Researcher: The target is protein TonB from Gammaproteobacteria: MAQRVSPAQEPRVDRAVGRERYLARLLRLIERQKSYPGAARRRNLEGRVEVSFTISCSGAVTDLQVAGGHGMLRKSARRAVQRALPLPAPPSGVKCPTRVRYRMLFELH

The starting nanobody, numbered sequentially along the chain, is: QVQLVESGGGLVQTGGSLRLSCAASGRTRRINAMGWFRQAPGKEREFVSSINWNLDSTFYANSVKGRFTISRDNAKNTVYLQMNSLKAEDTAVYYCAALTSIGLILYSPSTVSYWGQGTQVTVSS

Predicted complex (target, then binder):
């Protein structure tokens, strides 16, 4: 039984845009869980932390890696991802599983 | 407050090349993506290319894919658009754009946080 889906109905630009929008949504959800460690704030520690993980077709996160920056910032970044679970599953048209790479900024006022 | 200044536009023959630059100044650390839009006379402003350094992605409109290359110089808060194999239909004012919102993408003019003033590119035969 064939579905009534035609490849010609979804241009490649729309699929790439869909993936980028999905990834941006994930970043917003993770950023909502970010907290600045008190010790890092007292020491004026700032910087970017590289976060990467694989997200499955069900939205499950595996192989979470956090690199760069100070260790306190890395621990905060890892916790933010963990607190954001469960993440939404990739929508139709987004290849899954897929690797997400994200640079998380920690800056003080 | 972010200011974007474009340069590198000009007149070039069909098949030629130009390199556009966009320097960002001000509160630039919150910028998630920068890119280029263009507007030909009588047309709507359209997406050309973007680079997102939070997601490590680059993106191109189909009409320029393979001919244009976007790149970034982190040390200078500057993005470049290398335009090769230029065609008459590439004639337009090119605008630099920046995005500071997490959760959005730099693809539609409506999501742009800051615009440059534009630089004219004219491709003649």
């Amino acid at each position: 039984m064939a579905q009534r889906v035609s490849p010609a109905q979804e241009p490649r630009v729309d699929r790439a845009v869909g993936r980028e929008r999905y990834l941006a949504r994930l970043l917003r959800l993770i950023e909502r869980q970010k907290s600045y460690p008190g010790a890092a704030r007292r020491r004026n520690l700032e910087g970017r932390v590289e976060v990467s993980f694989t997200i499955s077709c069900s939205g499950a996160v595996t192989d979470l890696q956090v690199a760069g920056g100070h260790g306190m910032l890395r621990k905060s970044a890892r916790r933010a991802v963990q607190r954001a679970l469960p993440l939404p599953a990739p929508p139709s048209g987004v290849k899954c599983p897929t690797r997400v790479r994200y640079r998380m900024l920690f800056e003080l006022h | 407050q972010v200011q974007l200044v474009e340069s590198g536009g000009g007149l070039v023959q069909t098949g030629g090349s130009l390199r556009l630059s966009c320097a960002a100044s001000g509160r630039t650390r919150r910028i998630n993506a920068m890119g280029w839009f263009r507007q030909a006379p009588g047309k709507e402003r359209e997406f050309v290319s973007s680079i997102n350094w939070n997601l490590d992605s680059t993106f191109y409109a189909n009409s320029v894919k393979g001919r244009f290359t976007i790149s970034r110089d982190n040390a200078k808060n500057t993005v470049y658009l290398q335009m090769n194999s230029l065609k008459a239909e590439d004639t337009a004012v090119y605008y630099c754009a920046a995005l500071t919102s997490i959760g959005l993408i730099l693809y539609s003019p409506s999501t742009v946080s800051y615009w440059g003033q534009g630089t004219q590119v004219t491709v003649s035969s």

Modeller: Every structure here, and every verdict on whether binding rises, falls or holds, is computed rather than measured.

Researcher: In the binder, Arg30 in CDR1 forms a salt bridge with target Glu107, Leu55 in CDR2 rests against target Glu20, Leu23 and Leu27, and Ile105 in CDR3 against target Glu20 and Arg21. Is p.Arg30Ser/p.Leu55Ile/p.Ile105Gln predicted to bind more tightly than the starting design?

Modeller: No; predicted binding is much weaker, with no reliable pose. Removing a charge pair while altering two hydrophobic contacts may be too much, but their effects can't be separated.

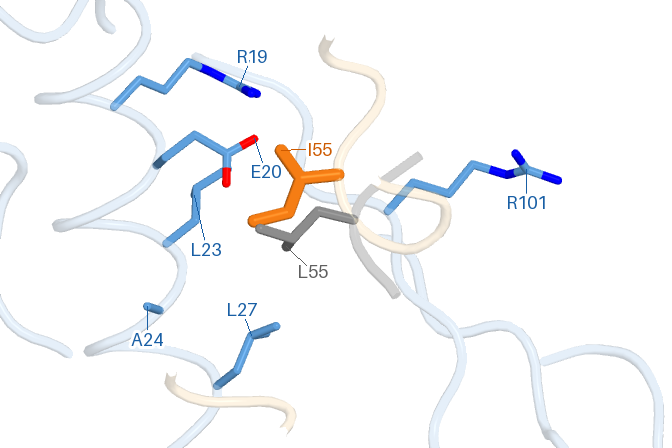
The p.Leu55Ile mutation near target Glu20, Leu23 and Leu27, with the old side chain gray, the new one orange and target residues blue. Dashes in these pictures mark polar contacts in a single prediction; the text follows the consensus of the predictions, so the two can differ.

Researcher: Binder Gly103 in CDR3 only grazes target Ala24 and Arg28. Tell me if p.Gly103Ile compromises binding.

Modeller: Yes, severely, in the prediction. No convincing complex emerges. Glycine probably lets the loop lie close to the target helix, leaving little room for a branched side chain.

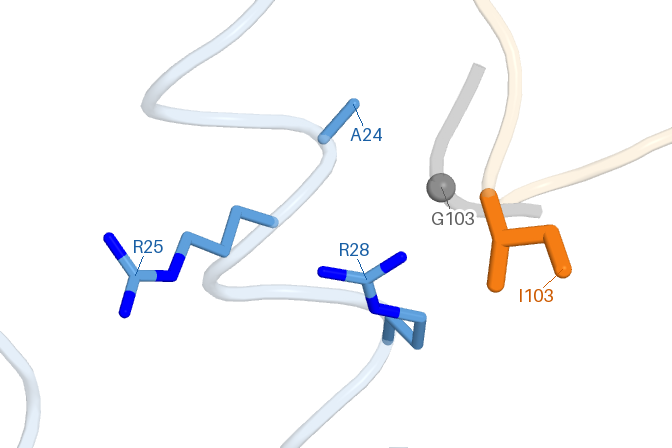
The p.Gly103Ile mutation with target Ala24, Arg25 and Arg28.

Researcher: Binder Asn54 in CDR2 hydrogen-bonds to target Arg48 and, backbone to backbone, to target Arg103. Say we engineer p.Arg30Ser/p.Asn54Leu/p.Ile105Leu, also changing the binder's contacts with Glu107, Glu20 and Arg21. Gain, loss or no real change?

Modeller: A large predicted loss, with no dependable pose. As in the first round, the Arg30 salt bridge is removed and Ile105 replaced, but neither change is isolated.

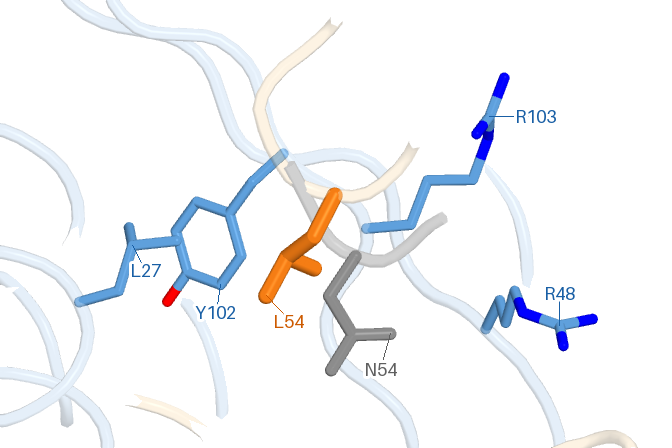
The p.Asn54Leu mutation with target Leu27, Arg48, Tyr102 and Arg103.

Researcher: Binder Trp53 has a backbone hydrogen bond with target Arg103. True or false: with p.Trp53Gln/p.Asn54Tyr/p.Gly103Gln, which also alters Asn54 beside it and the glycine facing the helix, the nanobody no longer binds as well as the incumbent.

Modeller: True; it is expected to bind far less well, and its placement is uncertain. Crowding at binder position 103 could again contribute, as could either CDR2 mutation.

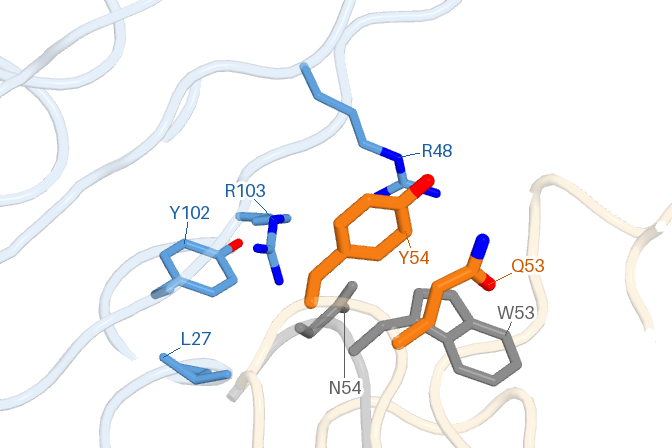
The p.Trp53Gln/p.Asn54Tyr mutations, laid onto the earlier design's pose, near target Arg48 and Arg103.

Researcher: Take p.Trp53Phe alone, at that same contact with target Arg103. Does it bind more tightly than the incumbent?

Modeller: Yes, it is predicted to bind more tightly, and it becomes the incumbent. Phe53 keeps the same backbone hydrogen bond, so the contacts don't explain the gain. The smaller ring may simply fit more easily.

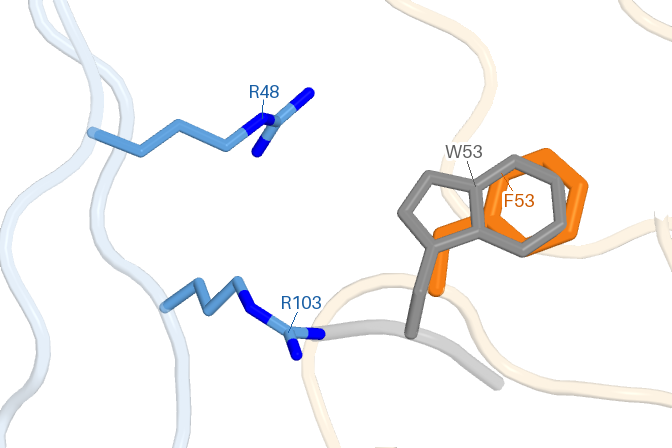
The p.Trp53Phe mutation with target Arg48 and Arg103.

Researcher: Binder Asn54 still bonds to target Arg48 and Arg103. Does p.Asn54Leu by itself compromise binding?

Modeller: No, modelled binding is intact, though no better, so the incumbent stays. Leucine gives up the Arg48 hydrogen bond, keeps the backbone pairing with Arg103 and leans on target Leu27. A hydrophobic contact seems to compensate for a polar one.

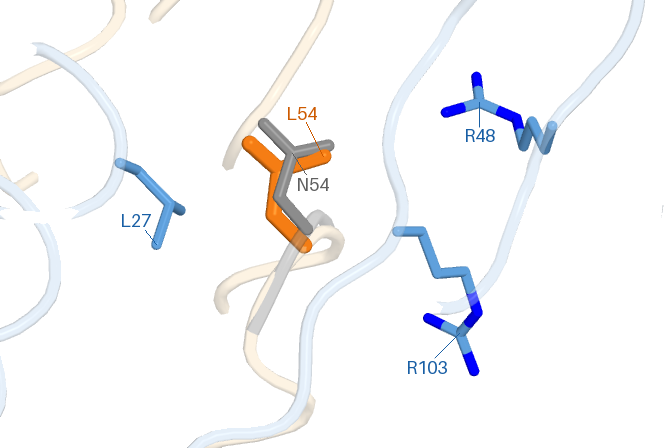
The p.Asn54Leu mutation with target Leu27, Arg48 and Arg103.

Researcher: In CDR3, Leu99 has no lasting target contact, Ile105 lies against target Glu20 and Arg21, and Tyr107 against target Val17. Gain, loss or no real change with p.Leu99Ile/p.Ile105Pro/p.Tyr107Thr?

Modeller: A large computed loss, without a trustworthy pose. Proline restricts the backbone and threonine offers less surface than a ring, so the loop may no longer match the helix.

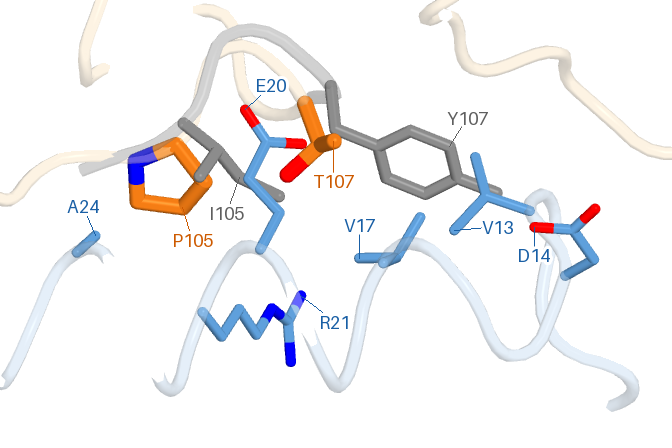
The p.Ile105Pro/p.Tyr107Thr mutations near target Val17, Glu20 and Arg21.

Researcher: Binder Ser57 hydrogen-bonds to target Glu20, Leu55 meets target Glu20, Leu23 and Leu27, and Gly103 skims target Ala24, Arg25 and Arg28. True or false: p.Leu55Phe/p.Ser57Lys/p.Gly103Tyr binds less well than the incumbent.

Modeller: True, by a wide predicted margin, and no pose is credible. Lysine could in principle pair with Glu20, but all three side chains grow, which may overfill the interface.

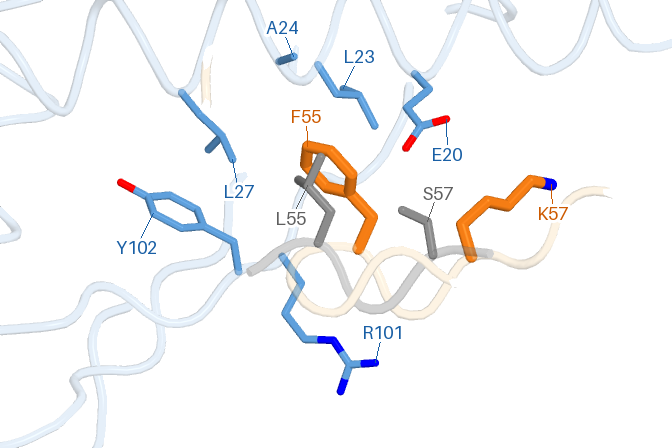
The p.Leu55Phe/p.Ser57Lys mutations near target Glu20, Leu23 and Leu27.

Researcher: In CDR2, Asn52 hydrogen-bonds to target Glu20, Leu55 sits on the target helix, and Asp56 forms a salt bridge with target Arg103. Does p.Asn52Tyr/p.Leu55Phe/p.Asp56Asn bind more tightly?

Modeller: No; predicted binding is far weaker, and the binder finds no settled position. Losing the negative charge and adding two rings are both plausible causes.

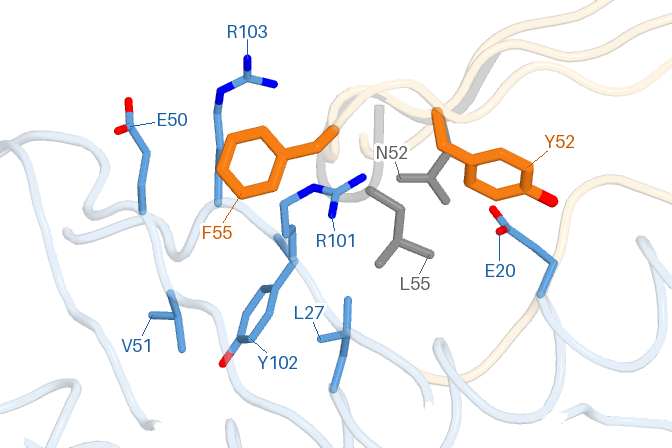
The p.Asn52Tyr/p.Leu55Phe mutations, laid onto the earlier design's pose, near target Glu20, Leu27 and Arg103.

Researcher: Binder Ile105 lies against target Glu20 and Arg21. Tell me if p.Ile105Ala alone compromises binding.

Modeller: Yes, heavily, according to the prediction. Alanine still touches both residues and binder Tyr107 now reaches Arg21, but binder Asn54 loses its hydrogen bond to target Arg48. In this setting, the smaller side chain may bury too little surface or let the binder shift.

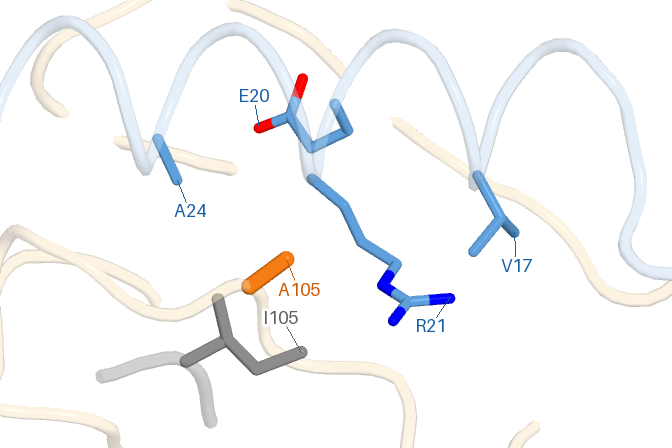
The p.Ile105Ala mutation with target Val17, Glu20, Arg21 and Ala24.

Researcher: Binder Arg30 now engages target Glu107 and His109, Asn54 bonds to target Arg48 and Arg103, and Ile105 covers target Glu20 and Arg21. Say we make p.Arg30Asn/p.Asn54Val/p.Ile105Trp. Gain, loss or no real change?

Modeller: A steep predicted loss, with no reliable complex. Asparagine cannot keep the salt bridge and tryptophan may be too bulky, but no single mutation can be blamed.

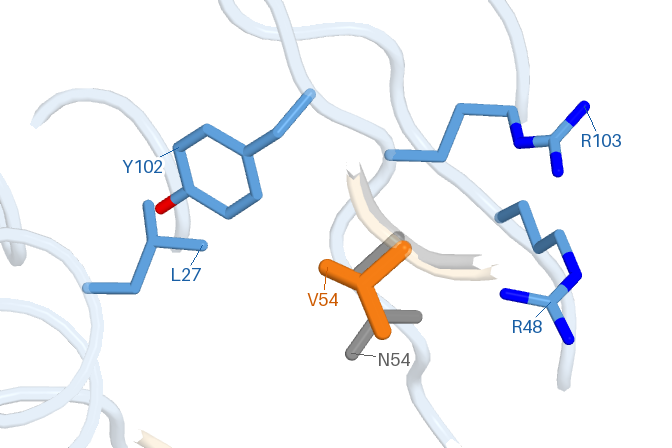
The p.Asn54Val mutation with target Leu27, Arg48, Tyr102 and Arg103.

Researcher: Binder Asn52 contacts target Glu20, Asn54 target Arg48 and Arg103, and Tyr107 target Val17. True or false: p.Asn52Gly/p.Asn54Lys/p.Tyr107Arg falls short of the incumbent.

Modeller: True; it is expected to bind much less well, and the pose is unresolved. Glycine removes a hydrogen-bonding side chain, and two positive charges arrive near target arginines, which may repel them.

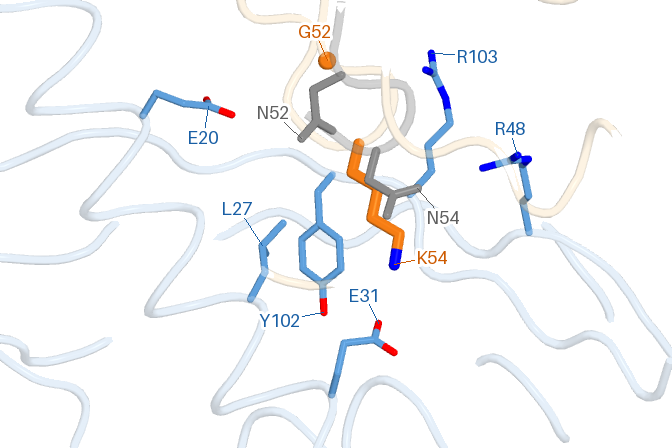
The p.Asn52Gly/p.Asn54Lys mutations near target Glu20, Arg48 and Arg103.

Researcher: Binder Gly103 makes only glancing contact with target Ala24, Arg25 and Arg28. Does p.Gly103Val bind more tightly?

Modeller: No; modelled binding is much weaker. Valine presses against Arg28, while binder Asn54 loses its backbone pairing with target Arg103. Added bulk seems to displace the binder enough to disturb CDR2.

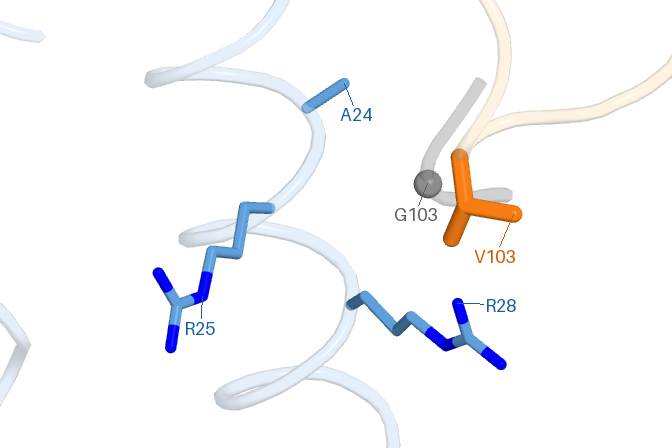
The p.Gly103Val mutation with target Ala24, Arg25 and Arg28.

Researcher: Binder Ile102 lies against target Leu27, Arg28 and Glu31, Ser108 has no stable target contact, and Asn54 has its bonds to target Arg48 and Arg103. Does p.Asn54Leu/p.Ile102Phe/p.Ser108Asp compromise binding?

Modeller: It doesn't; it strengthens predicted binding, and this variant is the new incumbent. Leu54 meets Leu27 and keeps the backbone pairing, Phe102 covers Arg28 and Glu31, and Asp108 forms a salt bridge with target Arg21. Binder Gly103 also gains a backbone hydrogen bond to target Ala24. Since Leu54 alone is neutral, the CDR3 mutations probably contribute, though their shares are unknown.

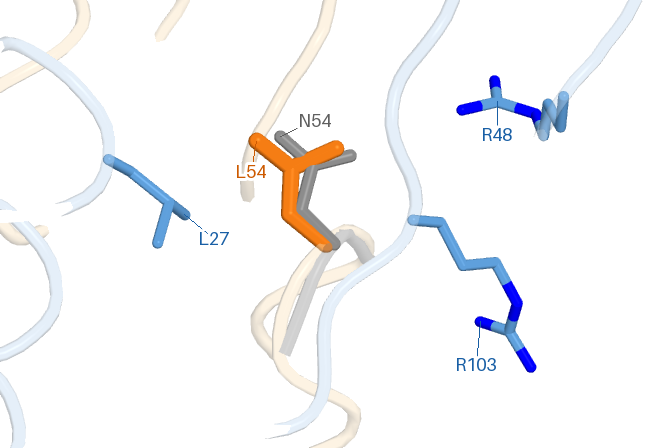
The p.Asn54Leu mutation with target Leu27, Arg48 and Arg103.

Researcher: Binder Tyr107 rests on target Val17. Gain, loss or no real change with p.Tyr107Phe?

Modeller: No real change is predicted, so the incumbent stays. The ring still meets Val17, suggesting the hydroxyl is dispensable. Binder Asp108 loses its salt bridge to target Arg21 at no clear cost, so that pair may not be essential.

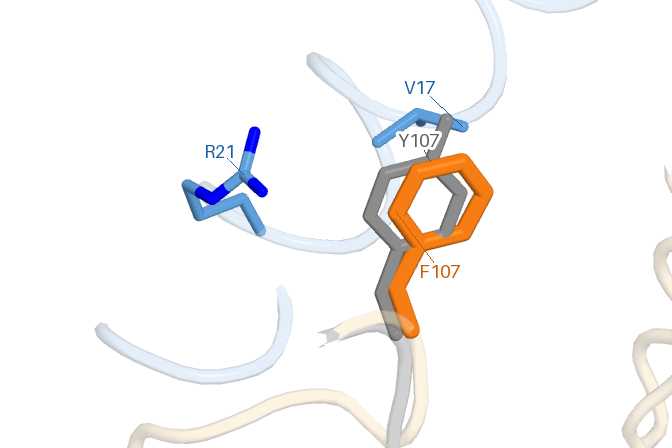
The p.Tyr107Phe mutation with target Val17 and Arg21.

Researcher: Binder Phe102 contacts target Arg28 and Glu31, Ile105 target Glu20 and Arg21, and Tyr107 target Val17. True or false: with p.Phe102Tyr/p.Ile105Ala/p.Tyr107Phe, the nanobody no longer binds as well as the incumbent.

Modeller: False; it is predicted to bind better, and it takes over. Tyr102 reaches target Leu27 as well as Arg28 and Glu31. Ala105 touches only Arg21, while Phe107 spreads across Val17, Glu20 and Arg21. The ring may occupy space that isoleucine vacates, which could help explain why an alanine that is costly alone in an earlier design is accommodated here. None of the three can take sole credit.

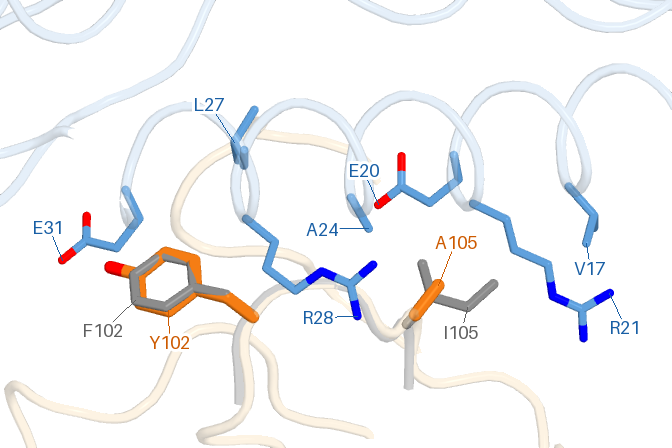
The p.Phe102Tyr/p.Ile105Ala mutations near target Glu20, Arg21, Leu27, Arg28 and Glu31.

Researcher: Which design comes out best overall?

Modeller: That one, carrying p.Trp53Phe/p.Asn54Leu/p.Ile102Tyr/p.Ile105Ala/p.Tyr107Phe/p.Ser108Asp. It has a confidently modelled interface and far better predicted binding than the start.

Its sequence is: QVQLVESGGGLVQTGGSLRLSCAASGRTRRINAMGWFRQAPGKEREFVSSINFLLDSTFYANSVKGRFTISRDNAKNTVYLQMNSLKAEDTAVYYCAALTSYGLALFDPSTVSYWGQGTQVTVSS

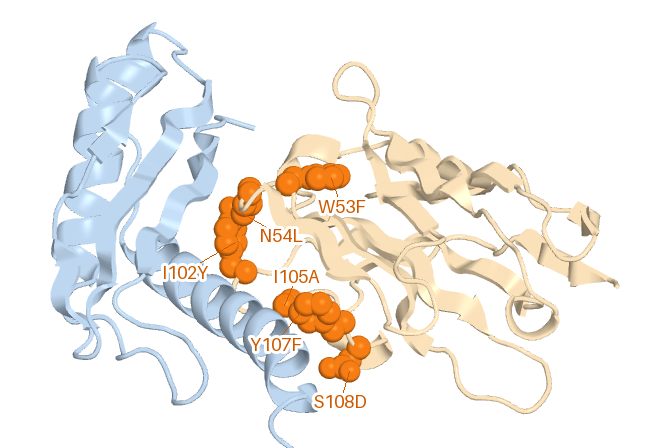
The whole final complex, with the target pale blue, the binder pale orange and side chains that differ from the start as orange spheres.

Researcher: What does this target want from a binder?

Modeller: The predictions favor hydrophobic cover along the target helix from Ala16 to Glu31. In the binder, that means leucines at 54 and 55 against target Leu27, aromatic rings at 59 and 107 over target Val17, and another at 102 against target Arg28 and Glu31. Phenylalanine is preferred to tryptophan at 53, whose backbone, with that of 54, bonds to target Arg103.

Polar partners complete the modelled interface. Binder Asn52 and Ser57 hydrogen-bond to target Glu20, while binder Asp56, Asp108 and Arg29 pair with target Arg103, Arg21 and Glu46 respectively. Their individual worth is not established.

Above all, the predictions favor keeping glycine at binder position 103, close against target Ala24. Avoid bulk there, and avoid shrinking Ile105 without regard to its neighbours. Be wary too of combinations that remove charge pairs, crowd Leu55 or place positive charges near the target's arginines.